# Nanobody side chains against a nuclear transport factor 2 family protein

The target is a bacterial protein of the nuclear transport factor 2 family, possibly a single domain of it. The site spans several strands and the loops and helices beside them.

Target sequence: MADHDATQLIDAYCAAWSEPDPGRRREILGGVWADGGTYTDPNVHAVGLDDLLAHIGSVVARRPGARVVRTSRVDVHHGLARFAWQVVQADGTALPEGLDLAEFTGDGRIRRIVGFFGPLAKA

Starting nanobody (VHH) sequence: EVQLVESGGGLVQPGGSLTLSCAASGFTFSKYIMAWYRQAPGKKRELVAFILPDGGTYYMDSVKGRFTISRDNAKNSVYLQMNSLRAEDTAVYYCAALPDFSADISWGQGTLVTVSS

Structure prediction before any mutation:
């Protein structure tokens, strides 16, 4: 998968997290999410589009007006990508950066997201 | 209820040093991430440094090598040692606390640091 194609998928994924309207969110995420795709972070494991949309909806409701912004290049190899992101609250405060791994299908959909919160700390 | 009280701000000349302190109460301090943010006039609040419960640290690039964050779990306190201060470091500095990076941030009231001749 070419780097710009992966970037478009990841930016749509982030846009879904930033979309307050559930119907628009479903359109955005459904356009890029693979059937049965999984999302995992330290707090939740979601399977399939409906499960993930329910989770995103609960997070968005707790943080009205927040946006998720990609803060790094999307580095891609062998259908795997890594990228960094931040939640930017409605008042403009950026929360600590998170890091995600994405896995893509051969037809250019997101099959897996694994996320970690916070930048890497020094030992 | 989470309470954070900052102290140690003031006026200092370029090249000088200050130590900020934050006394915390109302939560299990040893389990929380502690951080310092700052807000300069006309700018958005930005993360300066954080320290994890186990001592791991992070610094924004512009302060690396000049600032040191530390915590004393016995005193429920977090500190920011600021050395080689520059005019660009002038800001209100806020103590911040959160149980994990997915949680909302609890804020202190802030302490003003002015770096000026």
């Amino acid at each position: 998968m070419a780097d710009h194609d992966a970037t478009q998928l990841i930016d749509a994924y982030c846009a879904a997290w930033s979309e307050p309207d559930p119907g628009r969110r479903r359109e955005i995420l459904g356009g890029v999410w693979a059937d049965g795709g999984t999302y995992t972070d330290p707090n939740v494991h979601a399977v399939g589009l409906d499960d993930l949309l329910a989770h995103i909806g609960s997070v968005v409701a707790r943080r009205p007006g927040a946006r998720v912004v990609r803060t790094s290049r999307v580095d891609v190899h062998h259908g795997l990508a890594r990228f960094a992101w931040q939640v930017v609250q409605a008042d403009g405060t950026a929360l600590p950066e998170g890091l995600d791994l994405a896995e893509f299908t051969g037809d250019g959909r997101i099959r897996r997201i694994v996320g970690f919160f916070g930048p890497l700390a020094k030992a | 209820e989470v309470q954070l009280v900052e102290s140690g701000g003031g006026l200092v000349q370029p090249g000088g040093s200050l130590t900020l302190s934050c006394a915390a109460s109302g939560f299990t301090f040893s389990k929380y991430i502690m951080a310092w943010y700052r807000q300069a006039p006309g700018k958005k609040r930005e993360l300066v440094a954080f320290i994890l419960p186990d001592g791991g640290t992070y610094y924004m690039d512009s302060v690396k090598g000049r600032f040191t964050i530390s915590r004393d779990n016995a005193k429920n306190s977090v500190y920011l040692q600021m050395n080689s201060l520059r005019a660009e470091d002038t800001a209100v500095y806020y103590c911040a606390a959160l149980p994990d990076f997915s949680a909302d941030i609890s804020w202190g009231q802030g302490t003003l640091v002015t770096v000026s001749s």

All structures and binding outcomes here are computed predictions, with nothing measured in an assay. Numbering runs sequentially along each chain, not by an antibody scheme. Each trial alters the current lead, the best design so far, beginning with the starting nanobody.

## CDR3 and the surface between target Arg63 and Phe117

The first trial is Ala103Gly, at a binder alanine whose backbone hydrogen-bonds to target Arg63. Carrying this replacement, the binder is predicted to attach less firmly, so alanine stays. The variant cannot be placed reliably on the target. Glycine can make the same backbone bond, so the cost may come from a floppier loop.

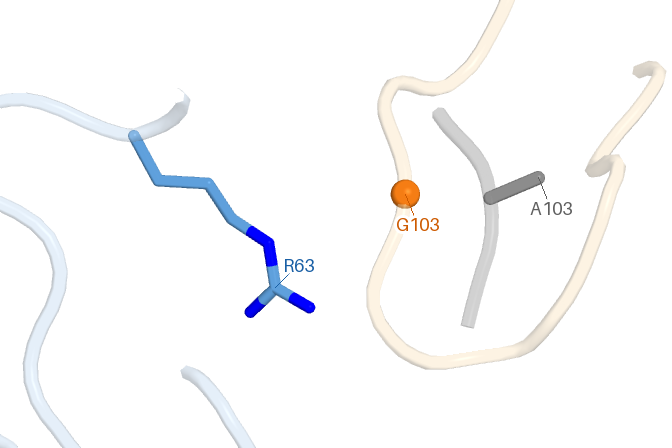
Ala103Gly beside target Arg63, with the old side chain in gray, the new one in orange and target residues in blue. In every panel, a dashed line is a polar contact in that particular model; some don't hold up in repeat predictions, and the text doesn't count them.

Asp104Tyr replaces the binder's salt-bridge partner for target Arg63. By the model's reckoning, this variant is a weaker binder than the current lead, and it is dropped. No dependable binding geometry emerges. Presumably a neutral ring cannot stand in for a carboxylate opposite the positively charged arginine.

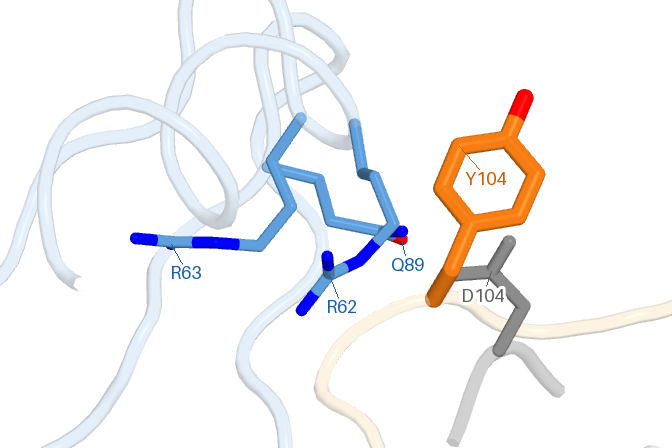
Asp104Tyr with target Arg62, Arg63 and Gln89.

Phe101Pro changes a binder residue that rests against target Pro96, Phe117 and Gly118. With this replacement the modelled interaction is reinforced, and proline is carried forward.

Pro101 meets target Trp85 and Phe117, and the nanobody shifts. Binder Tyr37 now reaches target Thr93 and hydrogen-bonds to the Ala94 backbone, while binder Phe50 gains target Pro96. Binder Thr57 loses its backbone bond to target Lys122, and binder Ser102 leaves target Asn43 and Phe117. Proline may stiffen CDR3 in a shape that seats better, though so much moves that no single contact can be credited.

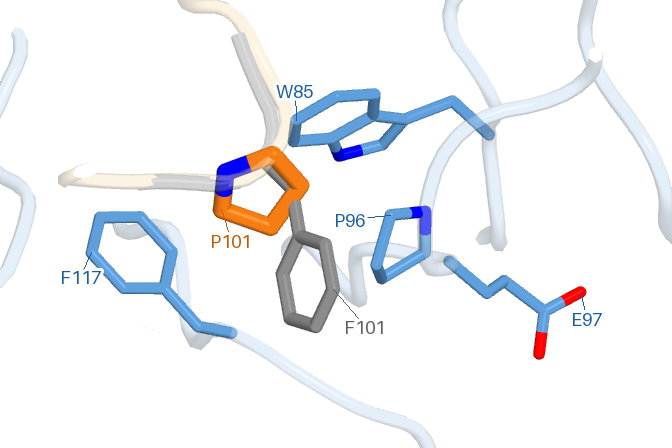
Phe101Pro near target Trp85, Pro96 and Phe117, with the old binder laid onto the new pose.

Next is Asp100Met, where the binder's aspartate lies against target Phe117. After this replacement, the binder is expected to bind far more loosely, so aspartate remains. The model finds no convincing placement for the variant. Methionine might seem a natural neighbor for an aromatic ring, but target Asn43 is also close, and a short polar side chain probably suits that spot better.

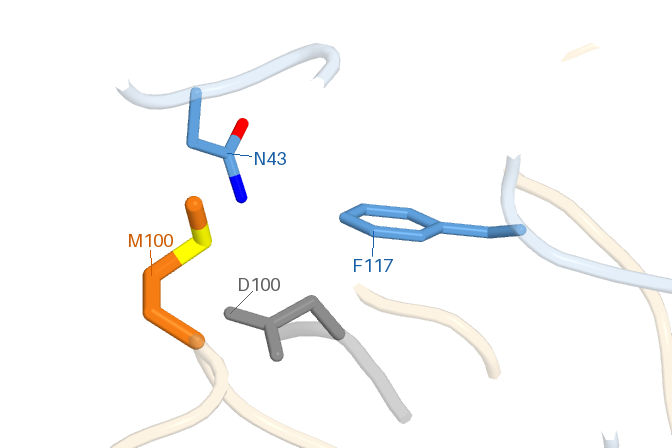
Asp100Met near target Asn43 and Phe117, with the variant laid onto the earlier design's pose.

Ser102Phe alters a binder serine that touches target Trp85 and makes a backbone hydrogen bond to Arg63. Following this replacement, the complex shows improved predicted binding, and the variant becomes the current lead. Phenylalanine keeps both interactions and adds target Trp17. Its ring likely fills hydrophobic space between the tryptophans that serine leaves empty.

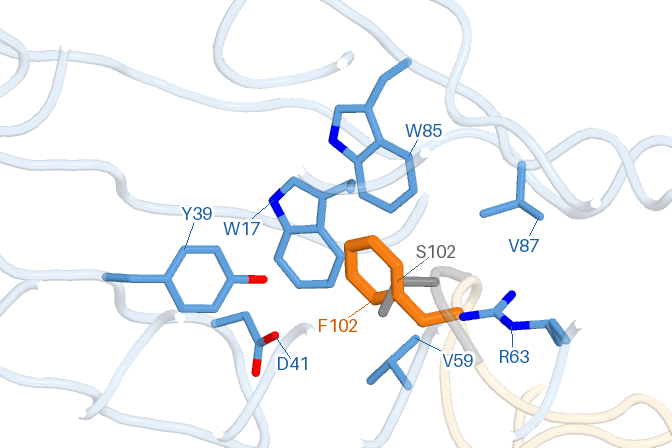
Ser102Phe among target Trp17, Val59, Arg63, Trp85 and Val87.

## CDR2 along target Phe117, Gly118 and Pro119

In Leu52Tyr, the outgoing binder leucine sits on target Phe117 and Gly118. Carrying tyrosine, the binder is predicted to attach more firmly, and the replacement is kept.

Tyr52 holds those contacts, extends to target Pro96 and Pro119, and hydrogen-bonds to the Glu97 backbone. That broader coverage plausibly explains the gain. Elsewhere, binder Phe50 trades target Gly118 for Glu97, binder Phe102 adds target Val87 and Phe117, and binder Tyr58 comes off target Pro119.

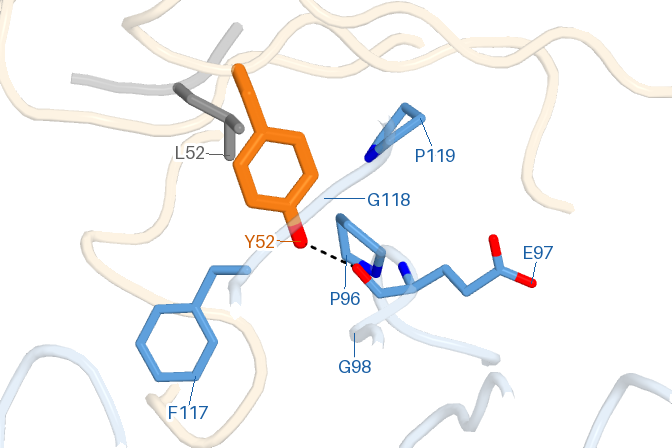
Leu52Tyr with target Pro96, Glu97, Phe117, Gly118 and Pro119.

Thr57Ala trims a binder residue that only grazes target Pro119. The model rates this variant a weaker binder than the current lead, so threonine stays. Alanine grazes the same proline, and binder Tyr52 even gains a hydrogen bond to the target's Gly118 backbone. The contacts do not explain the loss, though threonine may help support the local strand conformation.

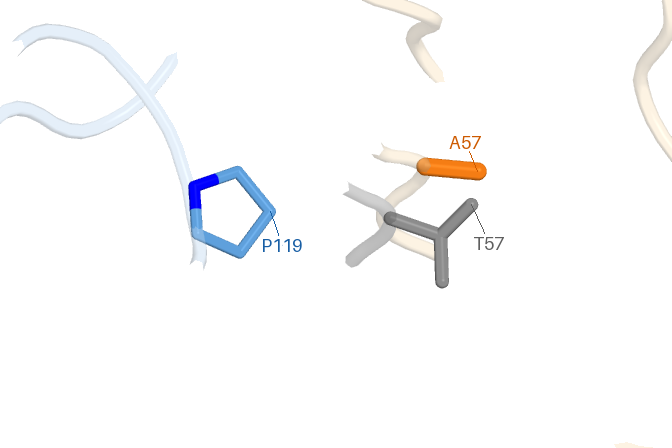
Thr57Ala next to target Pro119.

Tyr52Met exchanges the binder ring that spans target Pro96, Phe117, Gly118 and Pro119 and bonds to the Glu97 backbone. The computed interaction is reinforced by the change, and methionine enters the current lead.

Met52 touches only target Phe117 and Gly118, and binder Phe50 loses target Glu97. The contacts alone would not suggest an improvement. One possibility is that a flexible, unbranched chain follows this surface with less strain.

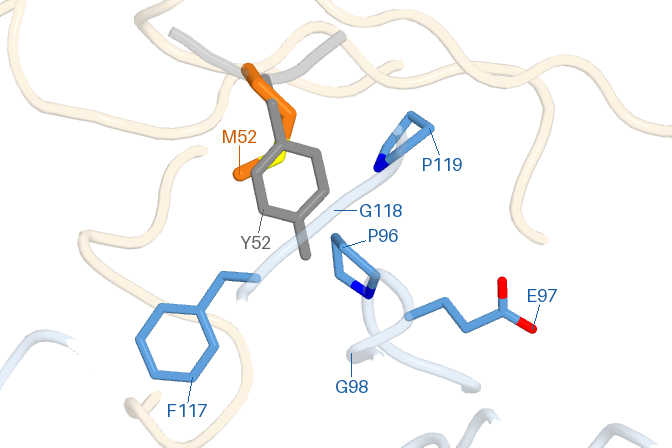
Tyr52Met with target Pro96, Glu97, Phe117, Gly118 and Pro119.

Met52Val puts a short, branched side chain where the binder's methionine meets target Phe117 and Gly118. After this replacement, the binder is expected to hold more loosely, and methionine is retained. Valine merely skims those residues and Pro119, although binder Phe50 picks up target Gly118. It probably lacks the reach to settle against this stretch.

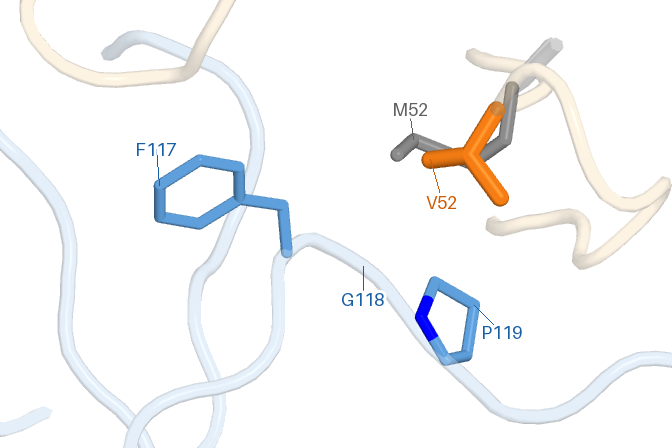
Met52Val facing target Phe117, Gly118 and Pro119.

## CDR3 at target Trp85 and Leu95

Phe102Leu changes a binder ring now surrounded by target Trp17, Val59, Trp85, Val87 and Phe117. Following this replacement, the modelled complex shows impaired binding, so phenylalanine stays.

Leucine keeps the aromatic neighbors and the backbone bond to target Arg63 but misses both valines. Binder Ile33 also loses target Pro96, while binder Phe50 and Leu98 gain target Gly118 and Leu95, respectively. The smaller side chain seems to underfill the pocket.

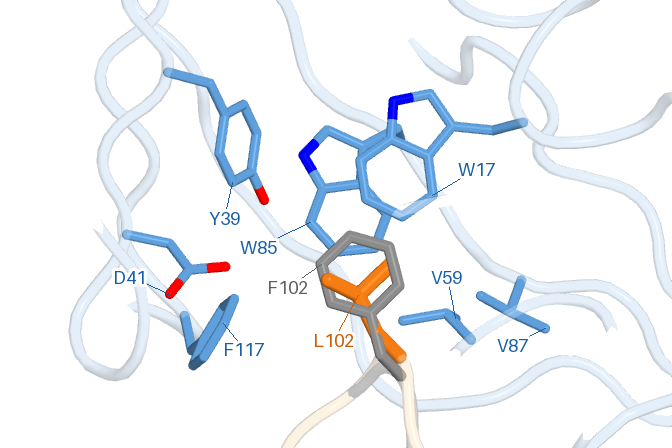
Phe102Leu among target Trp17, Val59, Trp85, Val87 and Phe117.

Ile105Lys replaces a binder isoleucine that leans on target Leu95. Carrying lysine, the binder is predicted to attach far less firmly, and the variant is set aside. Its position on the target is too uncertain to read contacts from. The likely trouble is losing a hydrophobic pairing while bringing a charge up against a nonpolar side chain.

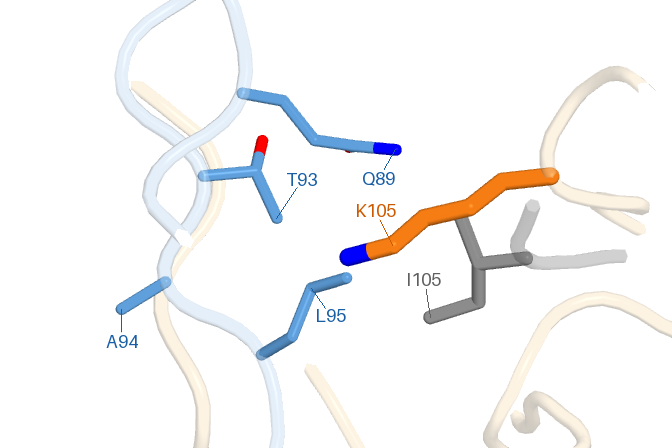
Ile105Lys near target Gln89, Thr93, Ala94 and Leu95, with the variant laid onto the earlier design's pose.

## CDR2 and CDR1 around the target's Pro119 and Pro96 loops

Gly56Asp adds a side chain where the binder just brushes target Pro119, Leu120 and Ala121. By the model's reckoning, the variant binds more weakly than the current lead, which keeps its glycine. Aspartate contacts target Ala121, but binder Ile33 loses target Pro96 and binder Phe102 loses target Val87. The added atoms may distort the CDR2 turn or nudge the binder out of place.

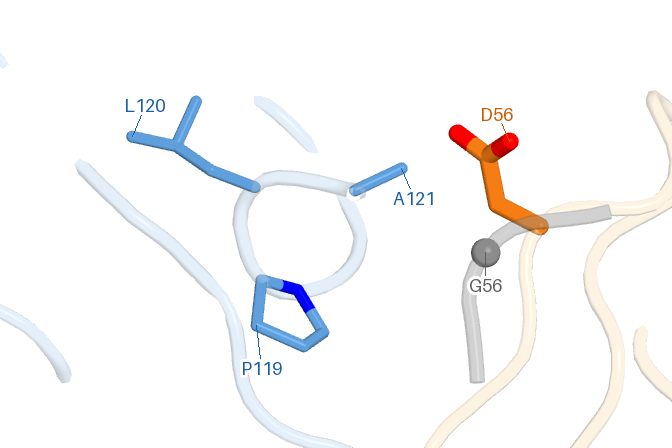
Gly56Asp beside target Pro119, Leu120 and Ala121.

Gly56Tyr tries an aromatic ring at the same lightly touching glycine. With this replacement the predicted interaction is severely undermined, and glycine again stays.

Tyrosine lies against target Pro119, Leu120 and Ala121, yet binder Ile33 loses target Pro96, and binder Phe102 loses both target Val59 and Val87. Taken with the aspartate result, this suggests that bulk at the rim levers the binder away from more valuable contacts.

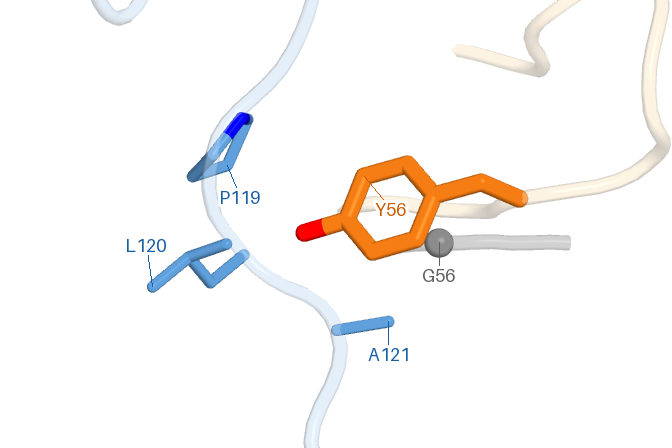
Gly56Tyr beside target Pro119, Leu120 and Ala121.

Tyr58Asp changes a binder tyrosine that by now has no consistent contact with the target. After this replacement, the binder is expected to bind tighter, and the variant becomes the current lead. Asp58 sits near target Glu97, where like charges would ordinarily repel. The contacts therefore do not account for the gain, and it is no evidence that pairing acids helps.

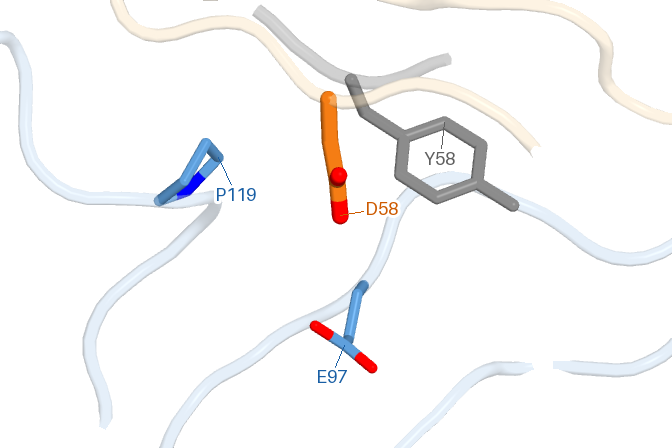
Tyr58Asp with target Glu97 and Pro119.

Ile33Thr, in CDR1, replaces a binder side chain resting on target Pro96. Following the change, the complex shows impaired computed binding, so isoleucine is kept. Threonine makes only glancing contact with the proline. Being shorter and more polar, it probably covers that nonpolar ring less well.

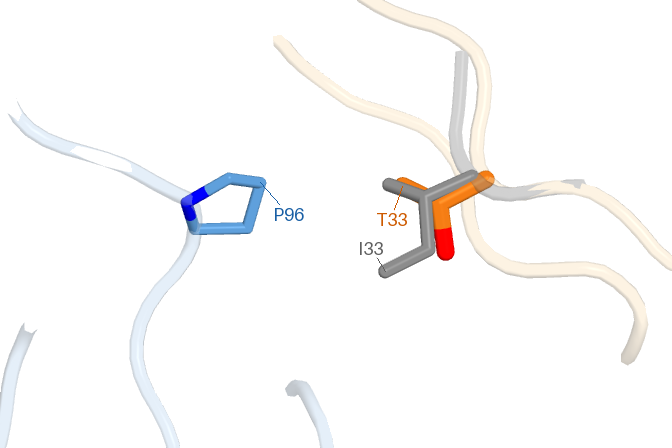
Ile33Thr next to target Pro96.

Met52Leu returns the starting residue to the position where the binder's methionine contacts target Phe117 and Gly118. Carrying leucine, the binder is predicted to attach much less firmly, and methionine stays.

Leucine touches the same pair, and binder Phe50 and Asp58 gain target Gly118 and Pro119, respectively. However, binder Asp100 loses a hydrogen bond to target Asn43, and binder Phe102 loses target Val87. Leucine and valine both trail methionine, and tyrosine also beats leucine, so shorter, branched aliphatic chains may fit poorly here.

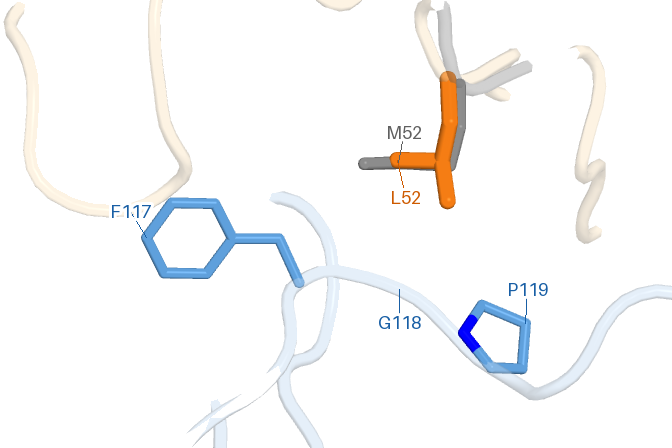
Met52Leu facing target Phe117, Gly118 and Pro119.

## The interface as a whole

The best design overall carries Leu52Met/Tyr58Asp/Phe101Pro/Ser102Phe. It is predicted to bind far better than the starting nanobody, and its interface is modelled with confidence.

Its sequence: EVQLVESGGGLVQPGGSLTLSCAASGFTFSKYIMAWYRQAPGKKRELVAFIMPDGGTDYMDSVKGRFTISRDNAKNSVYLQMNSLRAEDTAVYYCAALPDPFADISWGQGTLVTVSS

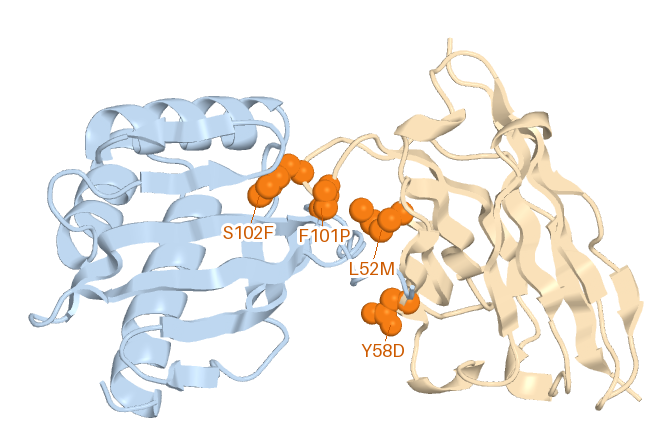
The whole final complex, with the target in pale blue, the binder in pale orange and side chains that differ from the start as orange spheres.

The predictions favor an interface centered on CDR3. Binder position 102 does best with a large aromatic side chain in the pocket formed by target Trp17, Val59, Trp85, Val87 and Phe117, with proline just before it. Polar interactions flank that pocket: binder Asp100 bonds to target Asn43, while the binder's Ala103 backbone and Asp104 carboxylate engage target Arg63.

Around this core, the model prefers hydrophobic cover, with binder Ile105 on target Leu95, binder Ile33 on target Pro96, and a long, flexible methionine at 52 over target Phe117 and Gly118. Binder Tyr37, Phe50, Leu98 and Trp107 also line the interface, though no trial tests them. Threonine at binder position 57 and aspartate at 58 are favored for reasons the contacts leave open.

On the binder, the predictions argue against glycine at 103, giving up the acids at 100 or 104, and putting polar or charged residues at 33 or 105. They also disfavor a smaller side chain at 102, leucine or valine at 52, and added bulk at 56, where new contacts at the rim come with lost ones in the pocket.